The starting design is a 77-residue minibinder that lays two helices against its target, a nuclear transport factor 2 family protein from Paenibacillus.

Target sequence: MLTSLANPIQKFIEATNDHNMKALLSVFNDSSVVSDHGRDFSGLKEIKEWADTYYIGMNVTLEIKEATGTGDNYFVSTVVTGDFEGGPFPFDFHFSVNNDVIACLEIIG

Starting binder sequence: SMGLLALLVKMVRVARALRERLGITREDSRRIVRVAYETFRKTGDEDVVLEYARRLREARSAEEVRRVIREEARRLQ

Predicted complex (target, then binder):
Amino acid sequence: MLTSLANPIQKFIEATNDHNMKALLSVFNDSSVVSDHGRDFSGLKEIKEWADTYYIGMNVTLEIKEATGTGDNYFVSTVVTGDFEGGPFPFDFHFSVNNDVIACLEIIG
Amino acid sequence: SMGLLALLVKMVRVARALRERLGITREDSRRIVRVAYETFRKTGDEDVVLEYARRLREARSAEEVRRVIREEARRLQ
């Protein structure tokens, strides 16, 4: 399942579960967008702020439940845990990949 | 508009403040956050969750907190 995903997505998931900010940021660039339910974080500075505040900073851990997609577009169904009471929480991640970089990540709960 | 992860962080902080002020249980804390998550997933409307958070912050006892949680949870059915 993880190995069926494009390389930058595999690295994103591994970095998330290692809580490794440097590795996480390495799969994005200044054209990348992370969109959390319609709230956009564009470019490396804003993506780092998002990750520091809401993602890596909350010790988010992903369990993959389902992964589908080919080429440049992937849908990954997950269960999120972390420094949140009341979990685990289902979250869907939509990835667009371009040139070994995540161009867009849309997070849907 | 606020993202879902940001909303969860807000609700965790609400629950922590209520634990300190009113001594609510860990189970109450978990329900606060779970109900907020479910409400946002169902409605897509952050204002509904923010009103729920306001009612929680205004609660004067653990019993009142539990009543607010139950009322919000019933709207999900």

Everything said here about binding rests on predicted structures, with neither structures nor outcomes measured.

On the binder's helix 1, L4 and L5 form backbone hydrogen bonds with target D36. Together with A6, L8, V9 and V12, they cover a largely aromatic patch made of target W50, Y54, M58, F84, F89 and F91. On helix 2, R30, V33 and R34 follow the target loop at E85 and G86. Further along, binder Y37 lies against target F89 and P90, binder F40 against target H37, and binder R41 against target G109. Each candidate is made from the parent, the best design so far, and compared with it. All mutations are in the binder.

When it comes to E20->K on helix 1, predicted binding to the target stays where it was. Neither glutamate nor lysine keeps up a contact with the target, which probably explains why reversing the charge matters so little. The parent keeps E20.

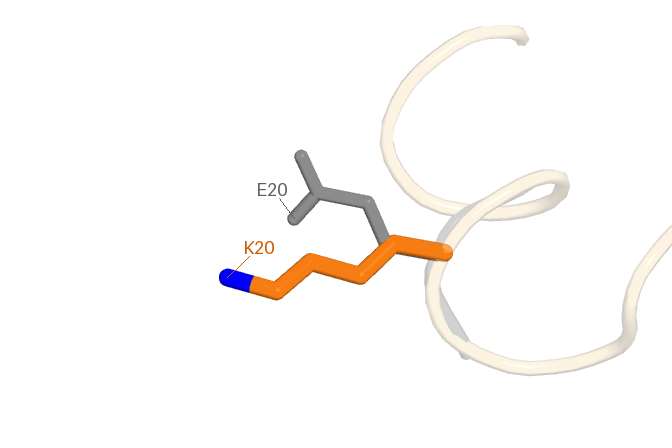
E20->K, with no target residue near enough to draw; close-ups show the old side chain in gray, the new one in orange and target residues in blue. These views use one predicted model apiece and draw its polar contacts as dashes; the discussion ignores those that don't recur across predictions.

Here R30->Q on helix 2 is examined, and modelled binding is essentially unaffected. Glutamine rests against target E85 and G86 as arginine does, so the positive charge appears dispensable. Binder R34 loses its hold on target G86 without evident cost. The mutation is not carried forward.

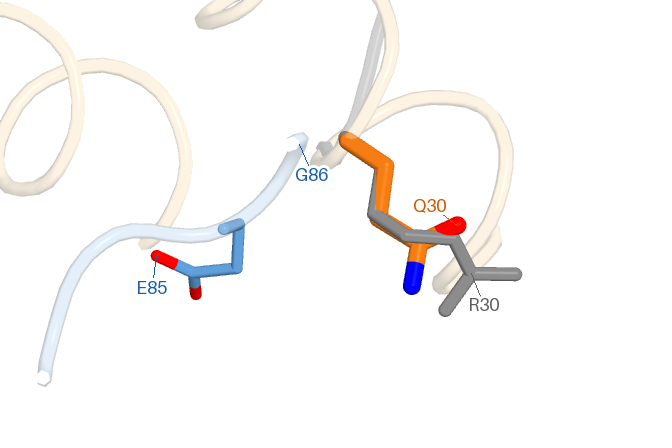
R30->Q beside target E85 and G86.

After L5->K on helix 1, the binder is predicted to bind far more loosely. Leucine sits against target D36, W50 and F91, whereas the lysine candidate cannot be placed on the target with any confidence. Its contacts are therefore unknown, but burying a charge among aromatic rings is a plausible cause, even with an aspartate nearby. L5 stays.

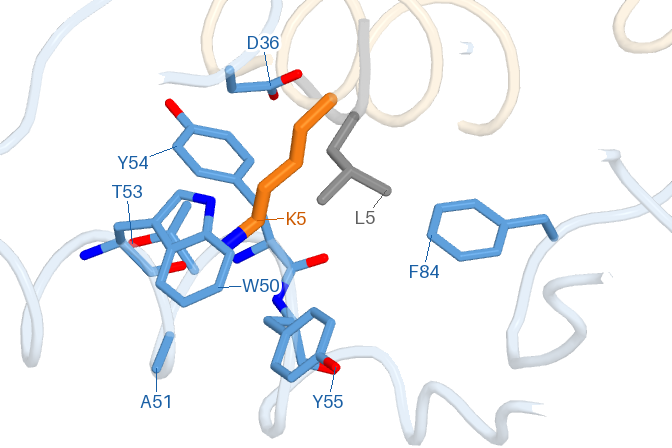
L5->K laid onto the parent's pose, with target D36, W50, Y54 and their neighbours.

If R34->Y is engineered into helix 2, the target is expected to find the binder a looser partner. Arginine touches target G86 and hydrogen-bonds to its backbone, while tyrosine finds no lasting contact. Binder R41 also loses its bond to the backbone of target G109. Since the G86 contact vanishes harmlessly with R30->Q, the combined loss may be what matters. The parent keeps R34.

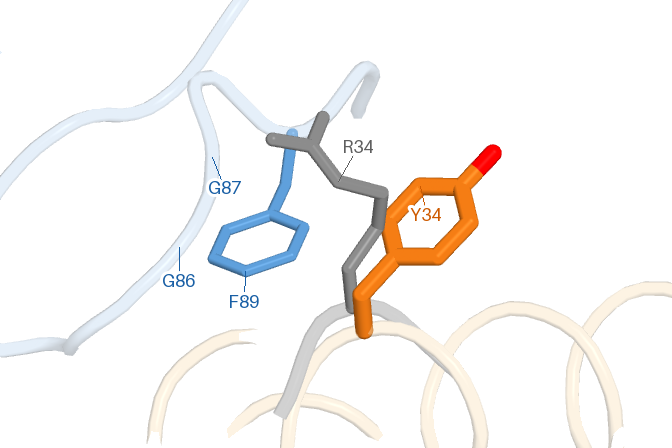
R34->Y near target G86, G87 and F89.

Now, when it comes to E38->Y on helix 2, predicted binding gets better. Glutamate has no regular partner on the target, and tyrosine only grazes target P90, but the neighbouring binder Y37 gains contact with target F91. Aromatic rings pair well with proline, and this one may help seat the helix, though so light a touch is an incomplete explanation. This candidate becomes the parent.

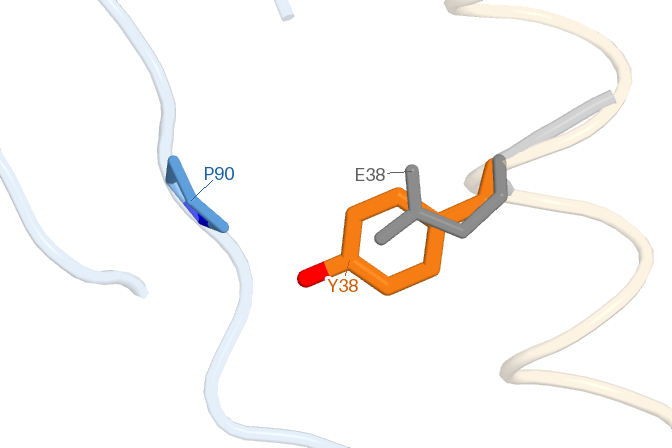
E38->Y next to target P90.

Here S29->A on helix 2 is examined. Computed binding is about the same with it. Both small side chains just brush target E85, whose salt bridge passes from binder R19 to binder R16. The serine hydroxyl seems to contribute little, and the parent is unchanged.

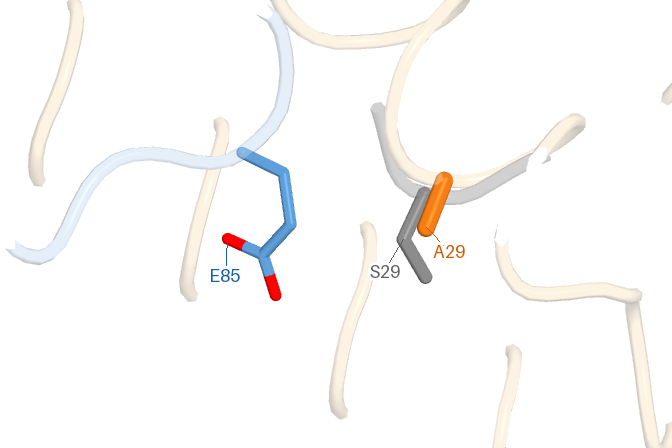
S29->A next to target E85.

After L8->V on helix 1, the binder is predicted to bind more loosely. Leucine reaches target F84, F89 and F91, but the shorter valine reaches only F84. Binder L5 also shifts from target W50 to Y54. Valine probably leaves the space between the phenylalanines underfilled, and it suits a helix less well. L8 is retained.

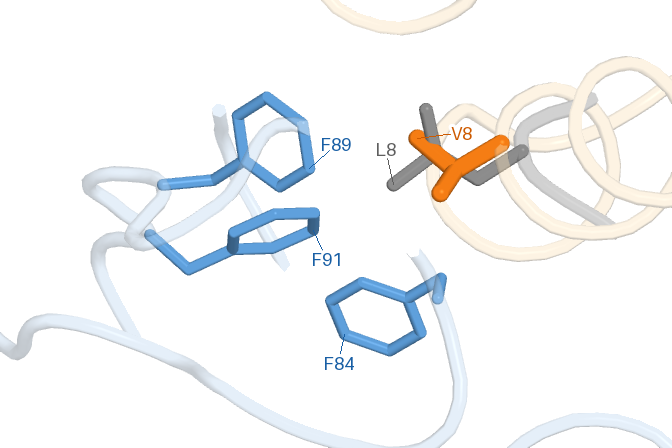
L8->V among target F84, F89 and F91.

If V12->N is engineered into helix 1, the target is predicted to find the binder a tighter partner. Valine simply leans on target F84. Asparagine preserves that contact and adds hydrogen bonds to the backbone of target D83 and E85. Its amide can pair with exposed loop backbone as a hydrocarbon cannot, which is the likely source of the gain.

Elsewhere, binder R26 replaces R19 in the salt bridge with target E85. Binder L5 and R41 pick up target Y54 and P90 respectively, while binder Y37 loses target F91. The new parent carries N12 and Y38.

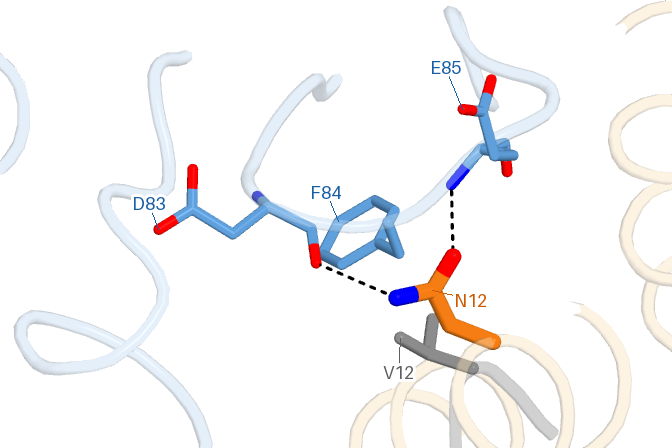
V12->N along target D83, F84 and E85.

When it comes to V35->T on helix 2, modelled binding stays about where it was. Neither of these similarly shaped residues engages the target. Binder R34 gains a bond to the backbone of target P88, while binder R30 and R41 slip off target E85 and P90, with no clear net effect. V35 stays.

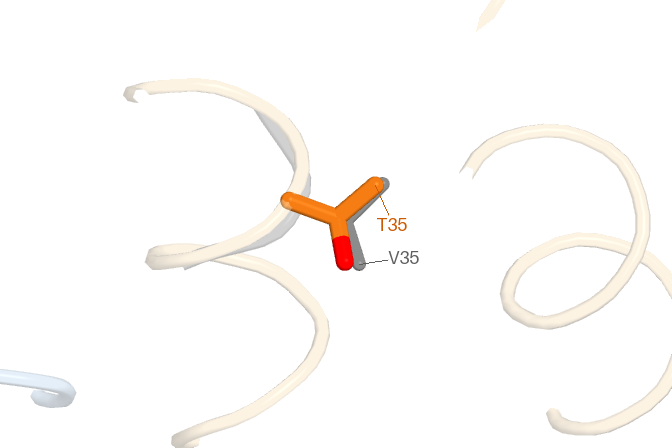
V35->T, with no target residue close enough to be drawn.

Here L4->F and A17->E on helix 1 are examined together with Y37->F on helix 2. Predicted binding is enhanced by the set. Binder F4 keeps the backbone bond to target D36 and the contacts leucine makes in the parent with H37 and F91, and it extends to G109. Position 17 stays clear of the target as either residue. Binder F37 gives up the tyrosine's hydrogen bond to the backbone of target P90, but remains against F89 and P90 and adds F91 and G109.

Binder Y38 also settles onto target P90, while binder L5 and R41 let go of target Y54 and P90. Fuller nonpolar coverage around target F91 and G109 could account for the gain, but no mutation is tested alone, so none can be credited. All three pass into the new parent.

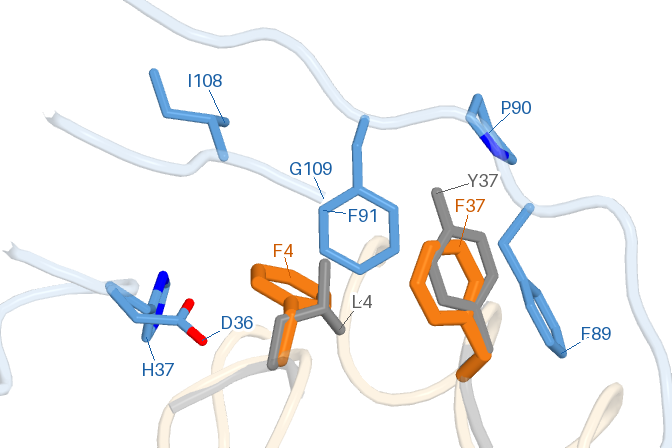
L4->F and Y37->F with target residues including D36, H37, F89, P90, F91 and G109.

After R30->Y on helix 2, the binder is expected to bind much as before. In this parent, arginine lies along target E85 and G86 and bonds to the backbone of G87, whereas tyrosine touches only G86. The salt bridge from binder R26 to target E85 also goes, as do the contacts of binder V33 with target F89 and binder R34 with target G86. Together with the glutamine result, this suggests that helix 2 has a forgiving fit along this loop. The parent keeps R30.

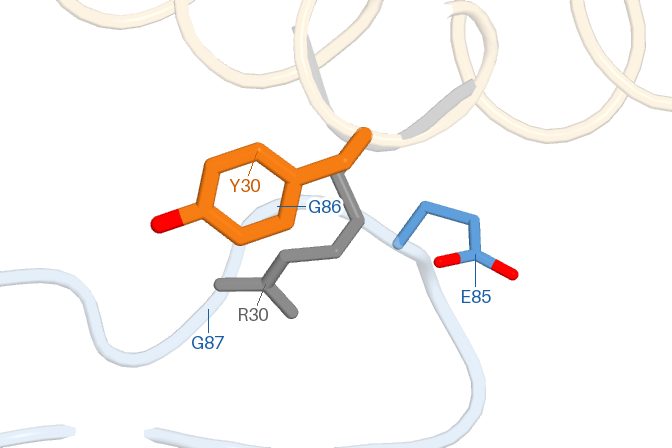
R30->Y beside target E85, G86 and G87.

If L5->V is engineered into helix 1, the target is expected to find the binder a far looser partner. Leucine's contacts with target W50 and F91 and the backbone bond to D36 all disappear, leaving valine against Y54 alone. Binder V9 loses target Y54, and binder R26 loses its salt bridge. Being nonpolar is apparently not enough here, and leucine's reach and shape probably help position the whole helix. L5 stays.

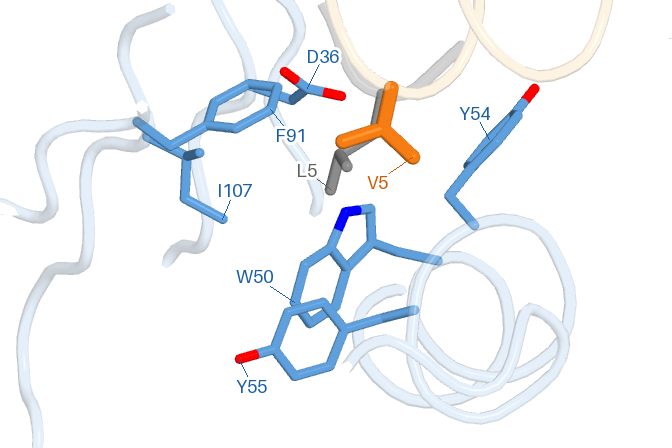
L5->V with target residues including D36, W50, Y54 and F91.

Now, when it comes to F40->Y on helix 2, computed binding stays about level. Either ring lies against target H37, so the hydroxyl seems to be accommodated without adding anything. A new hydrogen bond from binder S1 to the backbone of that histidine brings no clear benefit, and the parent keeps F40.

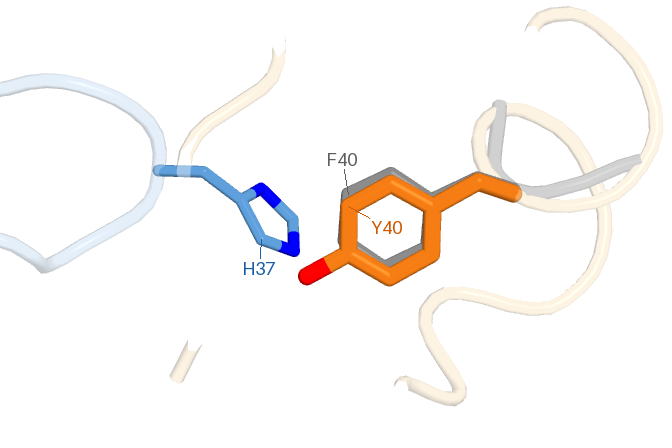
F40->Y against target H37.

Here L5->W and L8->I on helix 1 are examined with R30->Q on helix 2. Modelled binding is diminished by the combination. Binder W5 keeps the backbone bond to target D36 and the contact with F91. It leaves W50 and spreads across D36, Y54, Y55, V60, V80 and I107. Binder I8 meets the same phenylalanines as leucine, while binder Q30 retains only target E85. Binder N12 loses its bond to target D83.

A broader footprint need not be a better fit, and the bulky tryptophan may nudge helix 1 out of place. R30->Q is neutral alone in an earlier parent, which casts suspicion on the other mutations without separating them. None is kept.

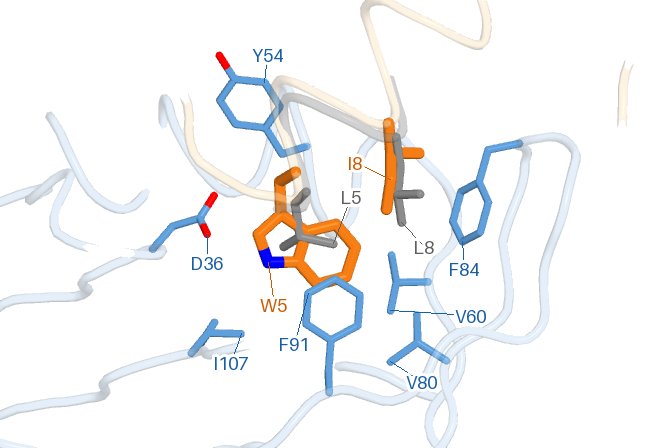
L5->W and L8->I with target residues including D36, Y54, V60, V80, F84, F91 and I107.

After L8->Y on helix 1, the binder is predicted to bind far more loosely. Tyrosine still meets target F84, F89 and F91, but the surrounding interface changes. Binder L5 loses its backbone bond to target D36 and picks up Y54, binder V9 comes off Y54, and binder R30 comes off target E85. The large ring with its polar tip probably crowds the site and displaces the helix. With valine apparently too small, the size window looks narrow. L8 is retained.

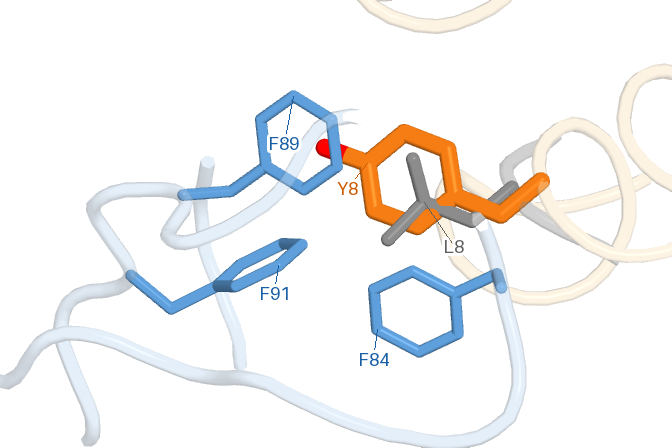
L8->Y among target F84, F89 and F91.

If L8->V on helix 1 is engineered in along with R26->W and F37->W on helix 2, the target is predicted to find the binder a much looser partner. Binder V8 falls short of target F91, and binder W26 rests on target E85 where arginine forms a salt bridge. Binder W37 keeps the same partners as phenylalanine, but binder Y38 loses target P90 and binder R30 loses target E85. L8->V is unfavorable alone in an earlier parent and probably contributes, while the share of each tryptophan is unknown. The parent is unchanged.

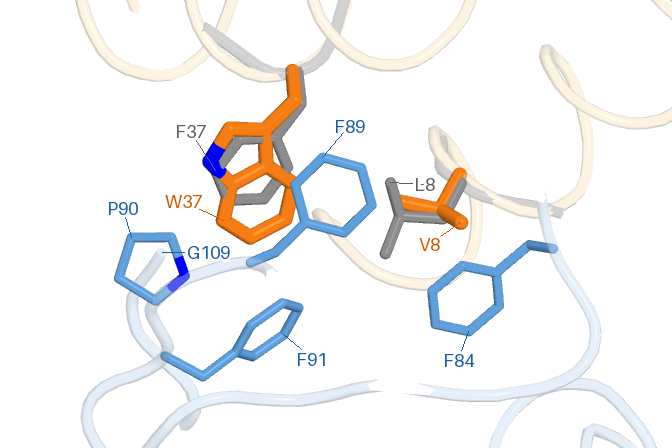
F37->W and L8->V with target F84, F89, P90, F91 and G109.

When it comes to S1->P, in the loop at the binder's N-terminus, predicted binding stays about where it was. Serine skims target H37, G38 and R39, while proline rests against R39. This peripheral contact seems to matter little, and S1 stays.

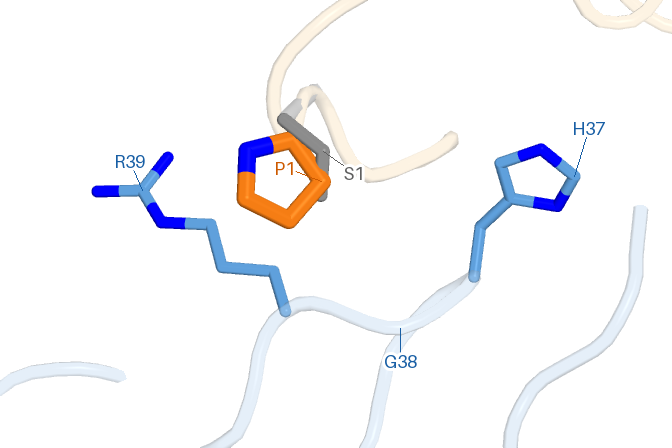
S1->P near target H37, G38 and R39.

The best design overall carries L4->F, V12->N, A17->E, Y37->F and E38->Y. Its interface is modelled with confidence, and it is predicted to bind far better than the starting design.

Final binder sequence: SMGFLALLVKMNRVARELRERLGITREDSRRIVRVAFYTFRKTGDEDVVLEYARRLREARSAEEVRRVIREEARRLQ

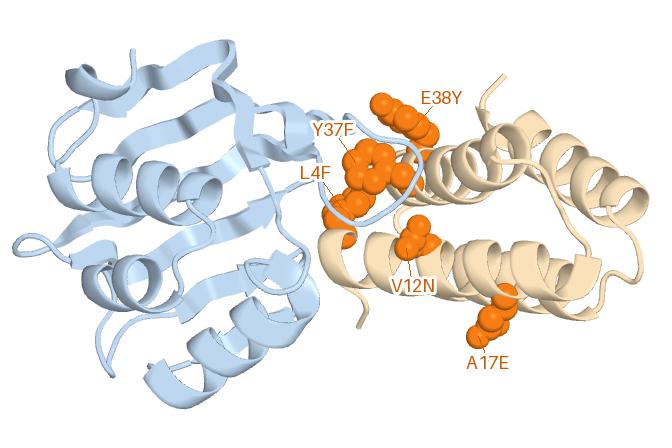
The final complex, with the target in pale blue, the binder in pale orange and the side chains that differ from the start as orange spheres.

For this target, the predictions favor a closely fitted nonpolar core on helix 1. Leucine is preferred at binder position 5, against target W50 and F91, with the backbone at positions 4 and 5 bonded to target D36. It is also preferred at position 8, among target F84, F89 and F91. At the edge of this patch, binder position 12 does better with asparagine, which can bond to the backbone of target D83 and E85.

Around the core, the predictions favor tyrosine at binder position 38 beside target P90, and arginine over tyrosine at position 34 beside target G86. Phenylalanines at binder positions 4 and 37 cover target F91 and G109, though they are supported only as part of a joint change. Binder positions 1, 20, 29, 30, 35 and 40 tolerate the substitutions tried without a clear gain. The changes to avoid, as modelled, are lysine or valine at position 5, valine or tyrosine at position 8, and, less certainly, tryptophan at position 5.